Student: The target is the Virulence-protein E N-terminal domain-containing protein from Eubacteriales.

Target sequence: MELKIAYGDSRLSKRWINKKTTFDELCERFKVTRRTTETVAEYKRFTKDRRDAAKDVGGYVLGHLKGGRRKKDTVESRSGITLDADHAGSNFIDTVEMLFPHKCVIYSTHSHTPEEPRLRMVIPLAREVSPDEYAAVSRLVAEVIGMDFFDDSTYEPERLMYWPSTPSDGEYIFKEIDGAILDPDAYLSKLSDWHDCSLWPTSSRQSEVIQRSIRQQQDPL

Starting minibinder sequence: NKEREKELEQEFARKRKILFQEYEEALKKATSKEEAKKLYKEFIKKFRAARKEFVKQLKKIEQ

Structure prediction before any mutation:
């Protein structure tokens, strides 16, 4: 099964290159992490700018981009879902195996430690989706597993995903999970109108922010 | 094939529900953290076996 992908040399790239791959080729690439020179302890002491530079081994969008640019309005299509589980805890992989019946792969990200797991989930789709379809279907998938596991901004169609990288002494996790190829139509049909973003699932963190904003509009202090 | 895959997913979901209910009932009787950890490990093992069977049946449809 062929997957559209776009490569960039860094988070700062203004030239993203559309390519094609397969899920098996991606899994082979995800088996290997790039070891950087700093230790986990040193990385934690870095400023944000240094952390961003250290983890930036280049990246991808699992889809195609218009005009080589990675912006909100330049995503042509997505061929797979990428979800950052920044709140994974110790049971995330078990939870995926129990609740999520579809083929995917999970790899640890640069900030991952056994004490504070940080994992990325990659899910091939049976068909490409538009950016608007992606925003809806990625949230519906996250809801199946548990919305609170995931970074609240992970559903953006243009979101950069770094290739695997790990501090010199850090742990790297790679797990391939077999299952049915996810059909986006089966997920989108769960909503009465998937174009209505008010129907999309949200995390408890995000829901609280929204409710606070509504209360302030109705009863400002 | 889509209809058959949906039936297999529903069967997996029913088995998941039964296993979770059994785990919850056993956990109510647990008297220590060690016993609770053992119950969780047994529960996960049963889920993995159920998923393995589900994937096996999916591959038969694809043939």
């Amino acid at each position: 099964m062929e997957l559209k992908i776009a490569y960039g040399d860094s988070r700062l790239s203004k030239r993203w290159i559309n390519k094609k791959t397969t899920f098996d080729e991606l899994c082979e690439r995800f088996k290997v992490t790039r070891r950087t020179t700093e230790t986990v302890a040193e990385y934690k002491r870095f400023t944000k700018d240094r952390r961003d530079a250290a983890k930036d081994v280049g990246g991808y969008v699992l889809g195609h981009l218009k005009g080589g640019r990675r912006k909100k309005d330049t995503v042509e299509s997505r061929s797979g879902i990428t979800l950052d589980a920044d709140h994974a805890g110790s049971n995330f992989i078990d939870t995926v195996e129990m609740l999520f019946p579809h083929k995917c792969v999970i790899y640890s990200t640069h900030s991952h430690t056994p004490e504070e797991p940080r994992l990325r989930m990659v899910i091939p789709l049976a068909r490409e989706v538009s950016p608007d379809e992606y925003a809806a279907v990625s949230r519906l998938v996250a809801e199946v597993i548990g919305m609170d596991f995931f970074d609240d901004s992970t559903y953006e169609p243009e979101r950069l995903m770094y290739w695997p990288s790990t501090p010199s002494d850090g742990e790297y996790i790679f797990k391939e999970i077999d299952g049915a190829i996810l059909d986006p139509d089966a997920y989108l049909s769960k909503l009465s109108d998937w174009h209505d973003c008010s129907l999309w699932p949200t995390s408890s963190r995000q829901s609280e922010v929204i409710q606070r904003s509504i209360r302030q509009q109705q009863d400002p202090l | 094939n889509k209809e058959r895959e949906k039936e297999l997913e529903q069967e997996f979901a029913r088995k998941r529900k039964i296993l979770f209910q059994e785990y919850e009932e056993a956990l109510k009787k647990a008297t220590s953290k060690e016993e609770a950890k053992k119950l969780y490990k047994e529960f996960i093992k049963k889920f993995r076996a159920a998923r393995k069977e589900f994937v096996k049946q999916l591959k038969k449809i694809e043939q």

Tutor: Every structure and every effect on binding here comes from a computational prediction, not a measurement.

Student: What does R51K/L58S do to the starting binder?

Tutor: It is predicted to be damaging. In the parent sequence, R51 hydrogen-bonds to the backbone of target E97, F100 and D178, while L58 rests against target G179 and A180. The mutant has no reliable placement. Lysine may lack arginine's hydrogen-bonding reach, and serine offers little packing surface, but either could be responsible.

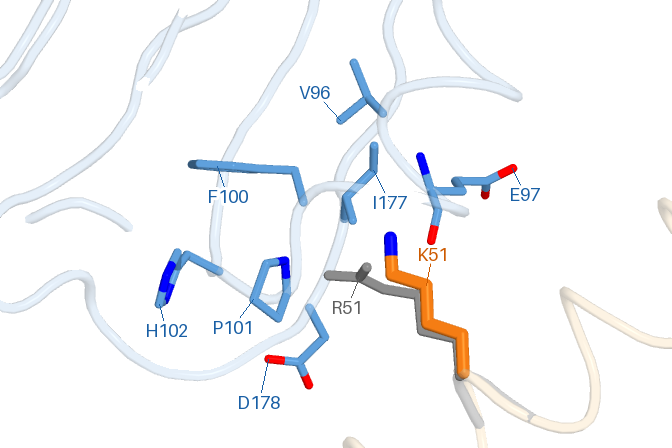
R51K overlaid on the parent pose near target E97, F100 and D178, with the old side chain gray, the new one orange and target residues blue. Each close-up shows one of several predicted models, with close polar atoms joined by dashes; the description keeps to bonds found in a majority of the models.

Student: What about E9R/R16L?

Tutor: This design underperforms in silico. Binder E9 only grazes target P101, H102 and A180, whereas R16 hydrogen-bonds to the backbone of target M98 and lies against L99. Leucine's side chain cannot make that bond, a plausible cost, though the new pose is too uncertain to interpret.

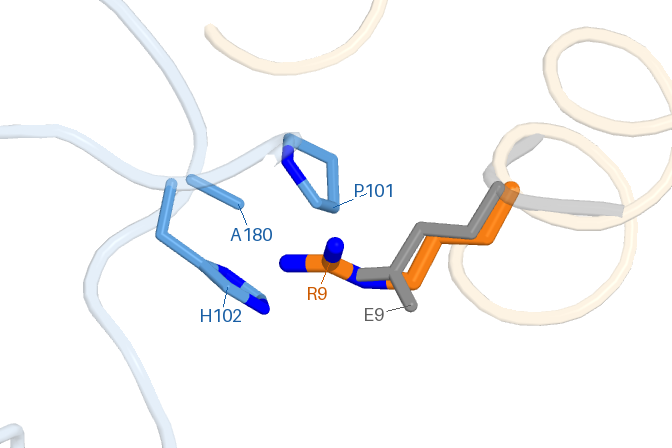
E9R overlaid on the parent pose beside target P101, H102 and A180.

Student: And F43Y/F54H?

Tutor: The pair is predicted to be damaging. Binder F43 covers target M98, and F54 meets target P101. Both mutations bring polar groups to nonpolar contacts, but without a dependable pose, their roles remain unclear.

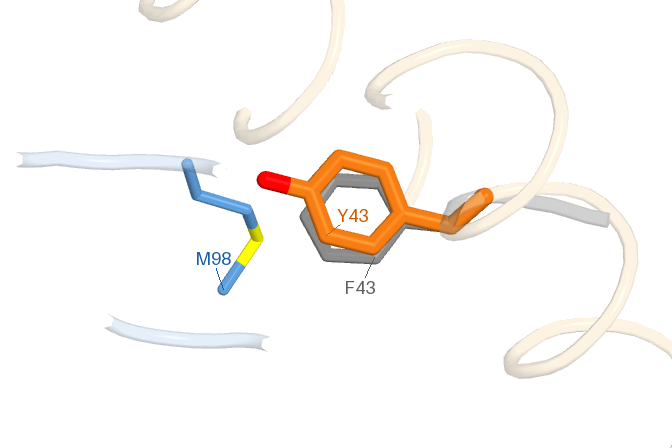
F43Y overlaid on the parent pose next to target M98.

Student: How does E42D fare?

Tutor: It is predicted to be tolerated, with essentially no change. Neither acidic side chain keeps a contact with the target, so shortening it probably matters little. The starting binder remains the parent sequence.

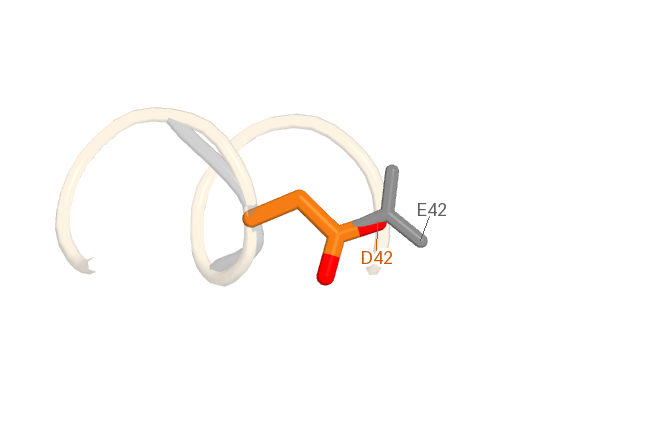
E42D with the old binder overlaid on the new pose and no target residue near enough to draw.

Student: What happens with K59H?

Tutor: It outperforms the parent sequence in silico and takes its place. Binder K59 forms a salt bridge with target D178, and H59 hydrogen-bonds to the same residue. A full positive charge may therefore be unnecessary here, provided a polar partner remains.

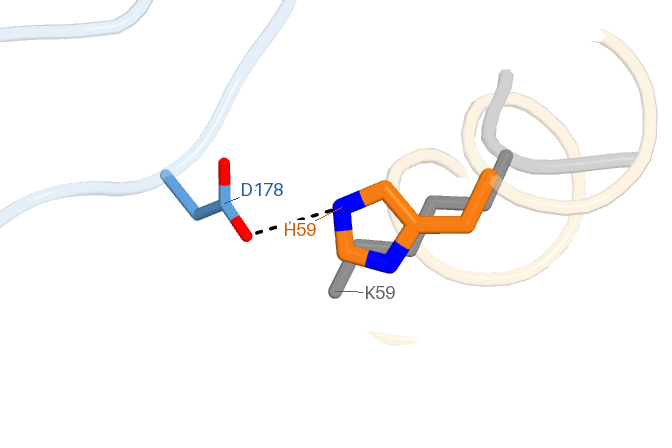
K59H beside target D178.

Student: What does adding E9I/F20I do?

Tutor: That is predicted to be advantageous, and both mutations are carried forward. Binder E9 merely brushes target H102 and A180, but I9 settles against target P101, whose nonpolar ring suits isoleucine. Meanwhile, binder F20 touches target M98 and L99, and I20 holds neither contact. The gain at P101 may outweigh that loss, though neither mutation appears alone.

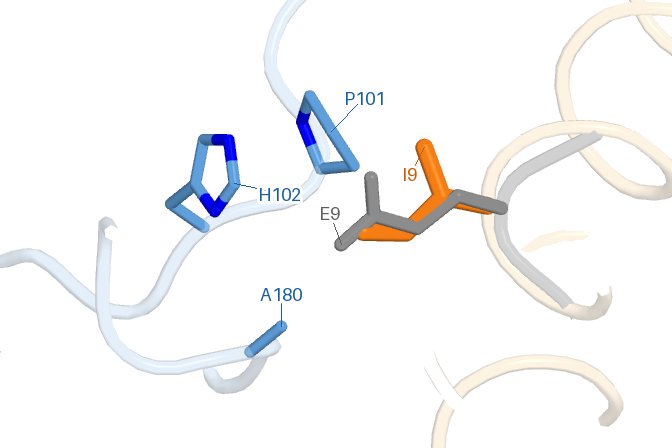
E9I near target P101, H102 and A180.

Student: How about R51W/F54Y?

Tutor: It underperforms badly in silico, and the complex cannot be modelled with confidence. In the parent sequence, R51 bonds to the target backbone and joins F54 against target P101. Tryptophan's rigid ring probably cannot reproduce those bonds, although this design does not separate its effect from the tyrosine's.

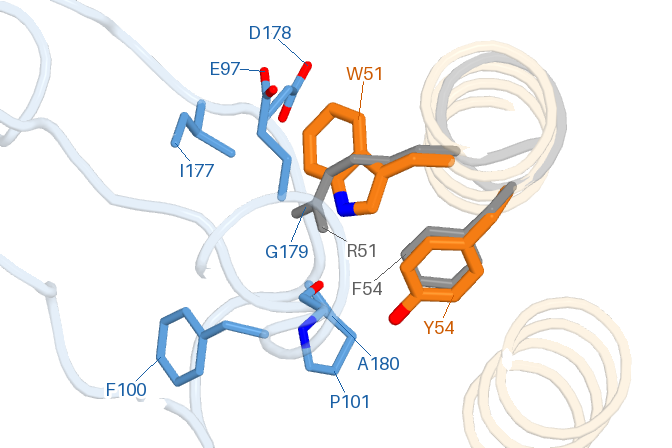
R51W/F54Y overlaid on the parent pose near target E97, F100, P101 and D178.

Student: And F12K/F47Y/L58F?

Tutor: This combination is predicted to be severely damaging. Binder F12 sits against target P101, F47 against target M98, and L58 against target G179 and A180. Adding charge, a hydroxyl and bulk could disturb any of that packing, and no trustworthy pose emerges to show which.

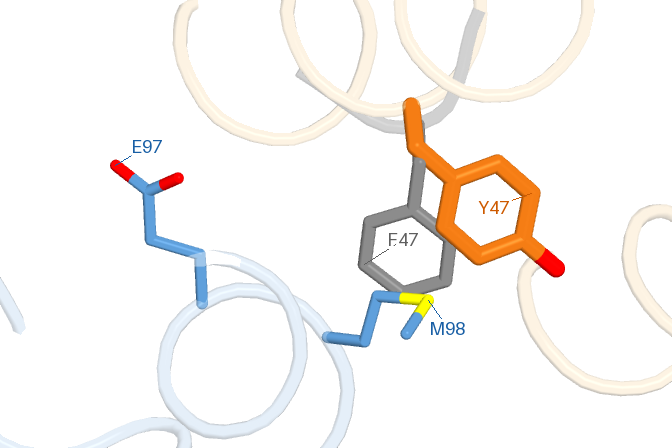
F47Y overlaid on the parent pose beside target E97 and M98.

Student: What comes of F47Y/R51K?

Tutor: In silico it underperforms by a wide margin, with no settled placement. Binder F47's contact with target M98 and R51's bonds to the target backbone are both at stake. Each mutation has appeared in another unfavorable combination, so both are suspects.

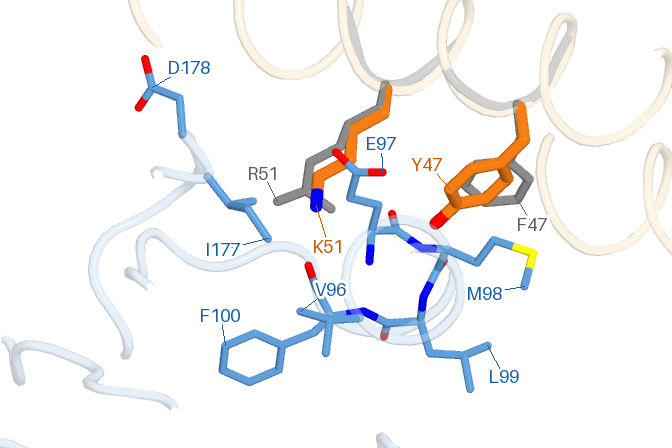
F47Y/R51K overlaid on the parent pose near target E97, M98, F100 and D178.

Student: What about R51Y alone?

Tutor: It is predicted to be highly damaging, and here the cause is isolated. Binder R51 lies along target E97 and P101 while bonding to the backbone of E97, F100 and D178; with tyrosine, no reliable pose remains. Arginine's branched guanidinium group seems to tie two target segments together, which tyrosine, tryptophan and lysine would all struggle to do.

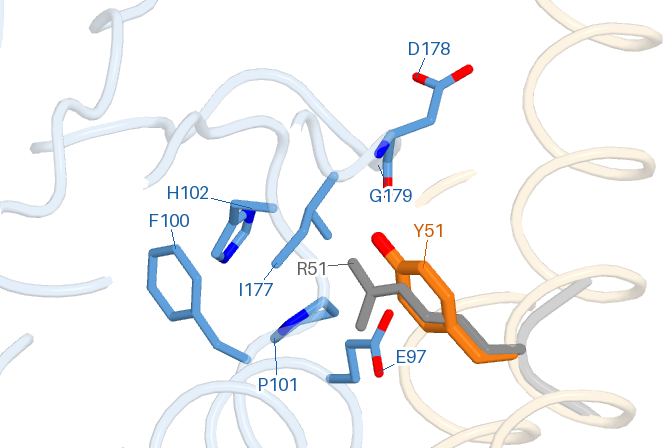
R51Y overlaid on the parent pose among target E97, F100, P101 and D178.

Student: How does R16E/I44R do?

Tutor: It greatly underperforms the parent sequence in silico. Binder R16 bonds to the backbone of target M98, and I44 touches target D94 and M98. Glutamate cannot donate that bond and may be repelled by this acidic surface. Arginine at 44 could in principle pair with D94, but the mutant's placement is too doubtful to tell.

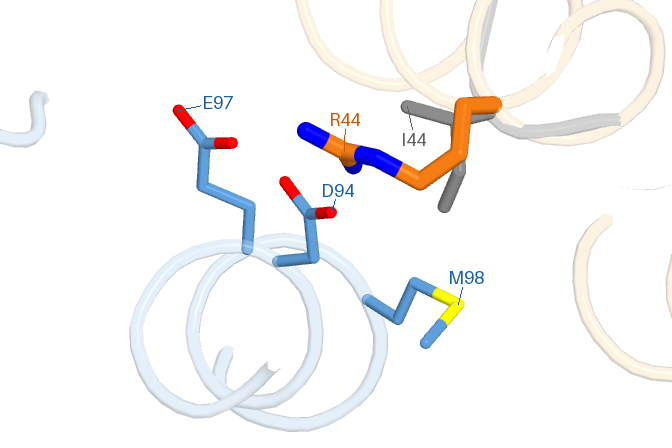
I44R overlaid on the parent pose near target D94, E97 and M98.

Student: And K15V/F47I?

Tutor: This design is predicted to be strongly advantageous and becomes the parent sequence. Binder position 15 has no lasting target contact before or after. I47 keeps the contact F47 makes with target M98, and binder R16 and I20 now also nestle against that methionine. The smaller isoleucine may let its neighbors close in, though K15V could contribute too.

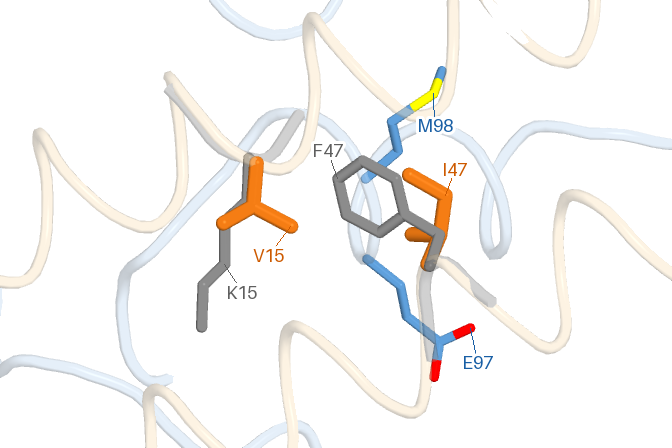
K15V/F47I with target E97 and M98.

Student: What is the effect of R16T/I47A/L58F?

Tutor: It underperforms heavily in silico. Binder T16 still touches target M98 but loses arginine's backbone bond and its contact with target L99. A47 stays on M98 with less surface to offer, and F58 remains against target G179 and A180. Binder R48 also loses its salt bridge to target E97. Shorter side chains plausibly loosen the fit, but no single mutation can be blamed.

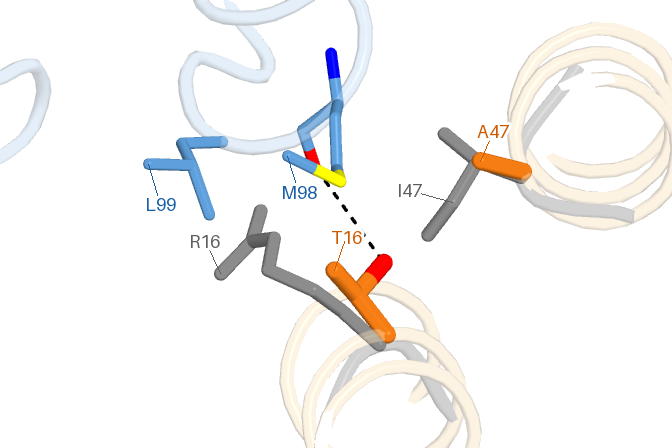
R16T/I47A near target M98 and L99, with the old binder overlaid on the new pose.

Student: What does F43Y do by itself?

Tutor: It is predicted to be very damaging. Binder F43 rests on target M98, whereas Y43 has no stable target contact and the binder adopts a different pose. The added hydroxyl is probably hard to accommodate in the nonpolar cluster around the methionine.

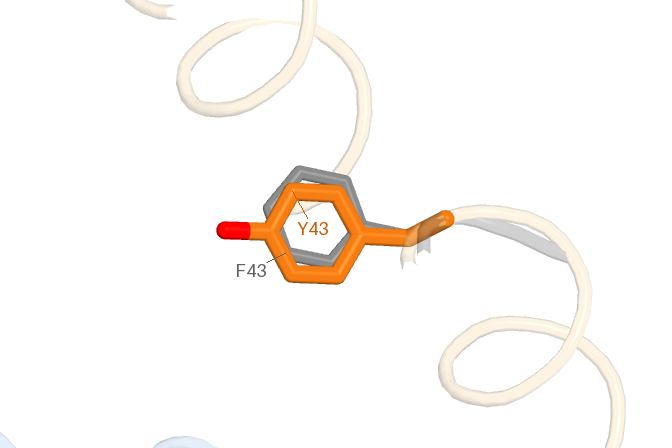
F43Y with the old binder overlaid on the new pose and no target residue near enough to draw.

Student: How about K38D/I44M/F54Y?

Tutor: It outperforms the parent sequence in silico, and all three mutations are kept. Binder position 38 makes no steady target contact either way, and M44 touches target D94 as I44 does. Y54 retains phenylalanine's contact with target P101, reaches G179, and hydrogen-bonds to the backbone of P101 and A180, while binder E5 loses contact with A180.

The new bonds are a likely explanation, though the mutations come together. They also suggest that R51W is the main problem in R51W/F54Y.

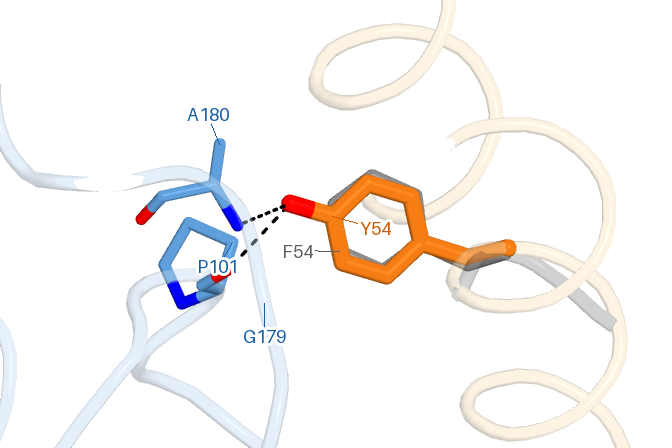
F54Y beside target P101, G179 and A180.

Student: And R16K?

Tutor: That mutation is predicted to be severely damaging. Binder K16 keeps the positive charge, the backbone bond to target M98 and the packing against it, but no longer touches target L99. Arginine's broad, flat end may fit better here, though that modest difference does not fully explain so large an effect.

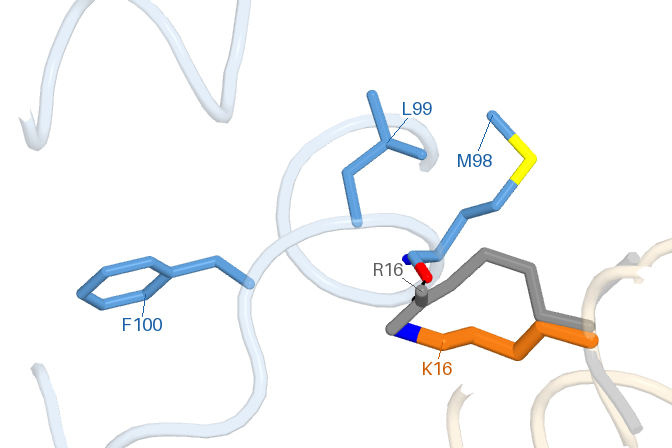
R16K near target M98, L99 and F100.

Student: Which design is best overall?

Tutor: The one carrying E9I/K15V/F20I/K38D/I44M/F47I/F54Y/K59H. It far outperforms the starting binder in silico, and its interface is predicted with confidence.

Final sequence: NKEREKELIQEFARVRKILIQEYEEALKKATSKEEAKDLYKEFMKKIRAARKEYVKQLHKIEQ

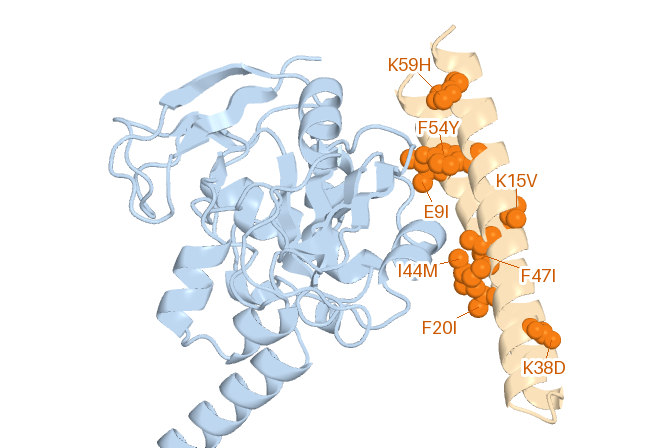
The whole final complex, with the target pale blue, the binder pale orange and side chains that differ from the start as orange spheres.

Student: What does this target want from a binder?

Tutor: The predictions favor nonpolar packing around target M98 and P101, secured by hydrogen bonds to the target backbone. Arginine is preferred at binder positions 51 and 16, and at 16 even lysine falls short. Binder F43, I47 and I20 surround M98, while I9, F12 and Y54 cover P101, with the tyrosine also bonding to backbone. Support for the isoleucines and tyrosine comes only from combined mutations.

Around this core, the modelled interface gives acidic residues polar partners: binder Y40 and R48 for target D94, H59 for target D178, and K2 for target D183. Binder M44, V55 and L58 add packing.

The predictions argue against replacing either key arginine or adding a hydroxyl at 43. More tentatively, they disfavor tyrosine or alanine at 47, lysine at 12, and serine or phenylalanine at 58. They seem to favor a new polar group in the core only where it finds a hydrogen-bonding partner.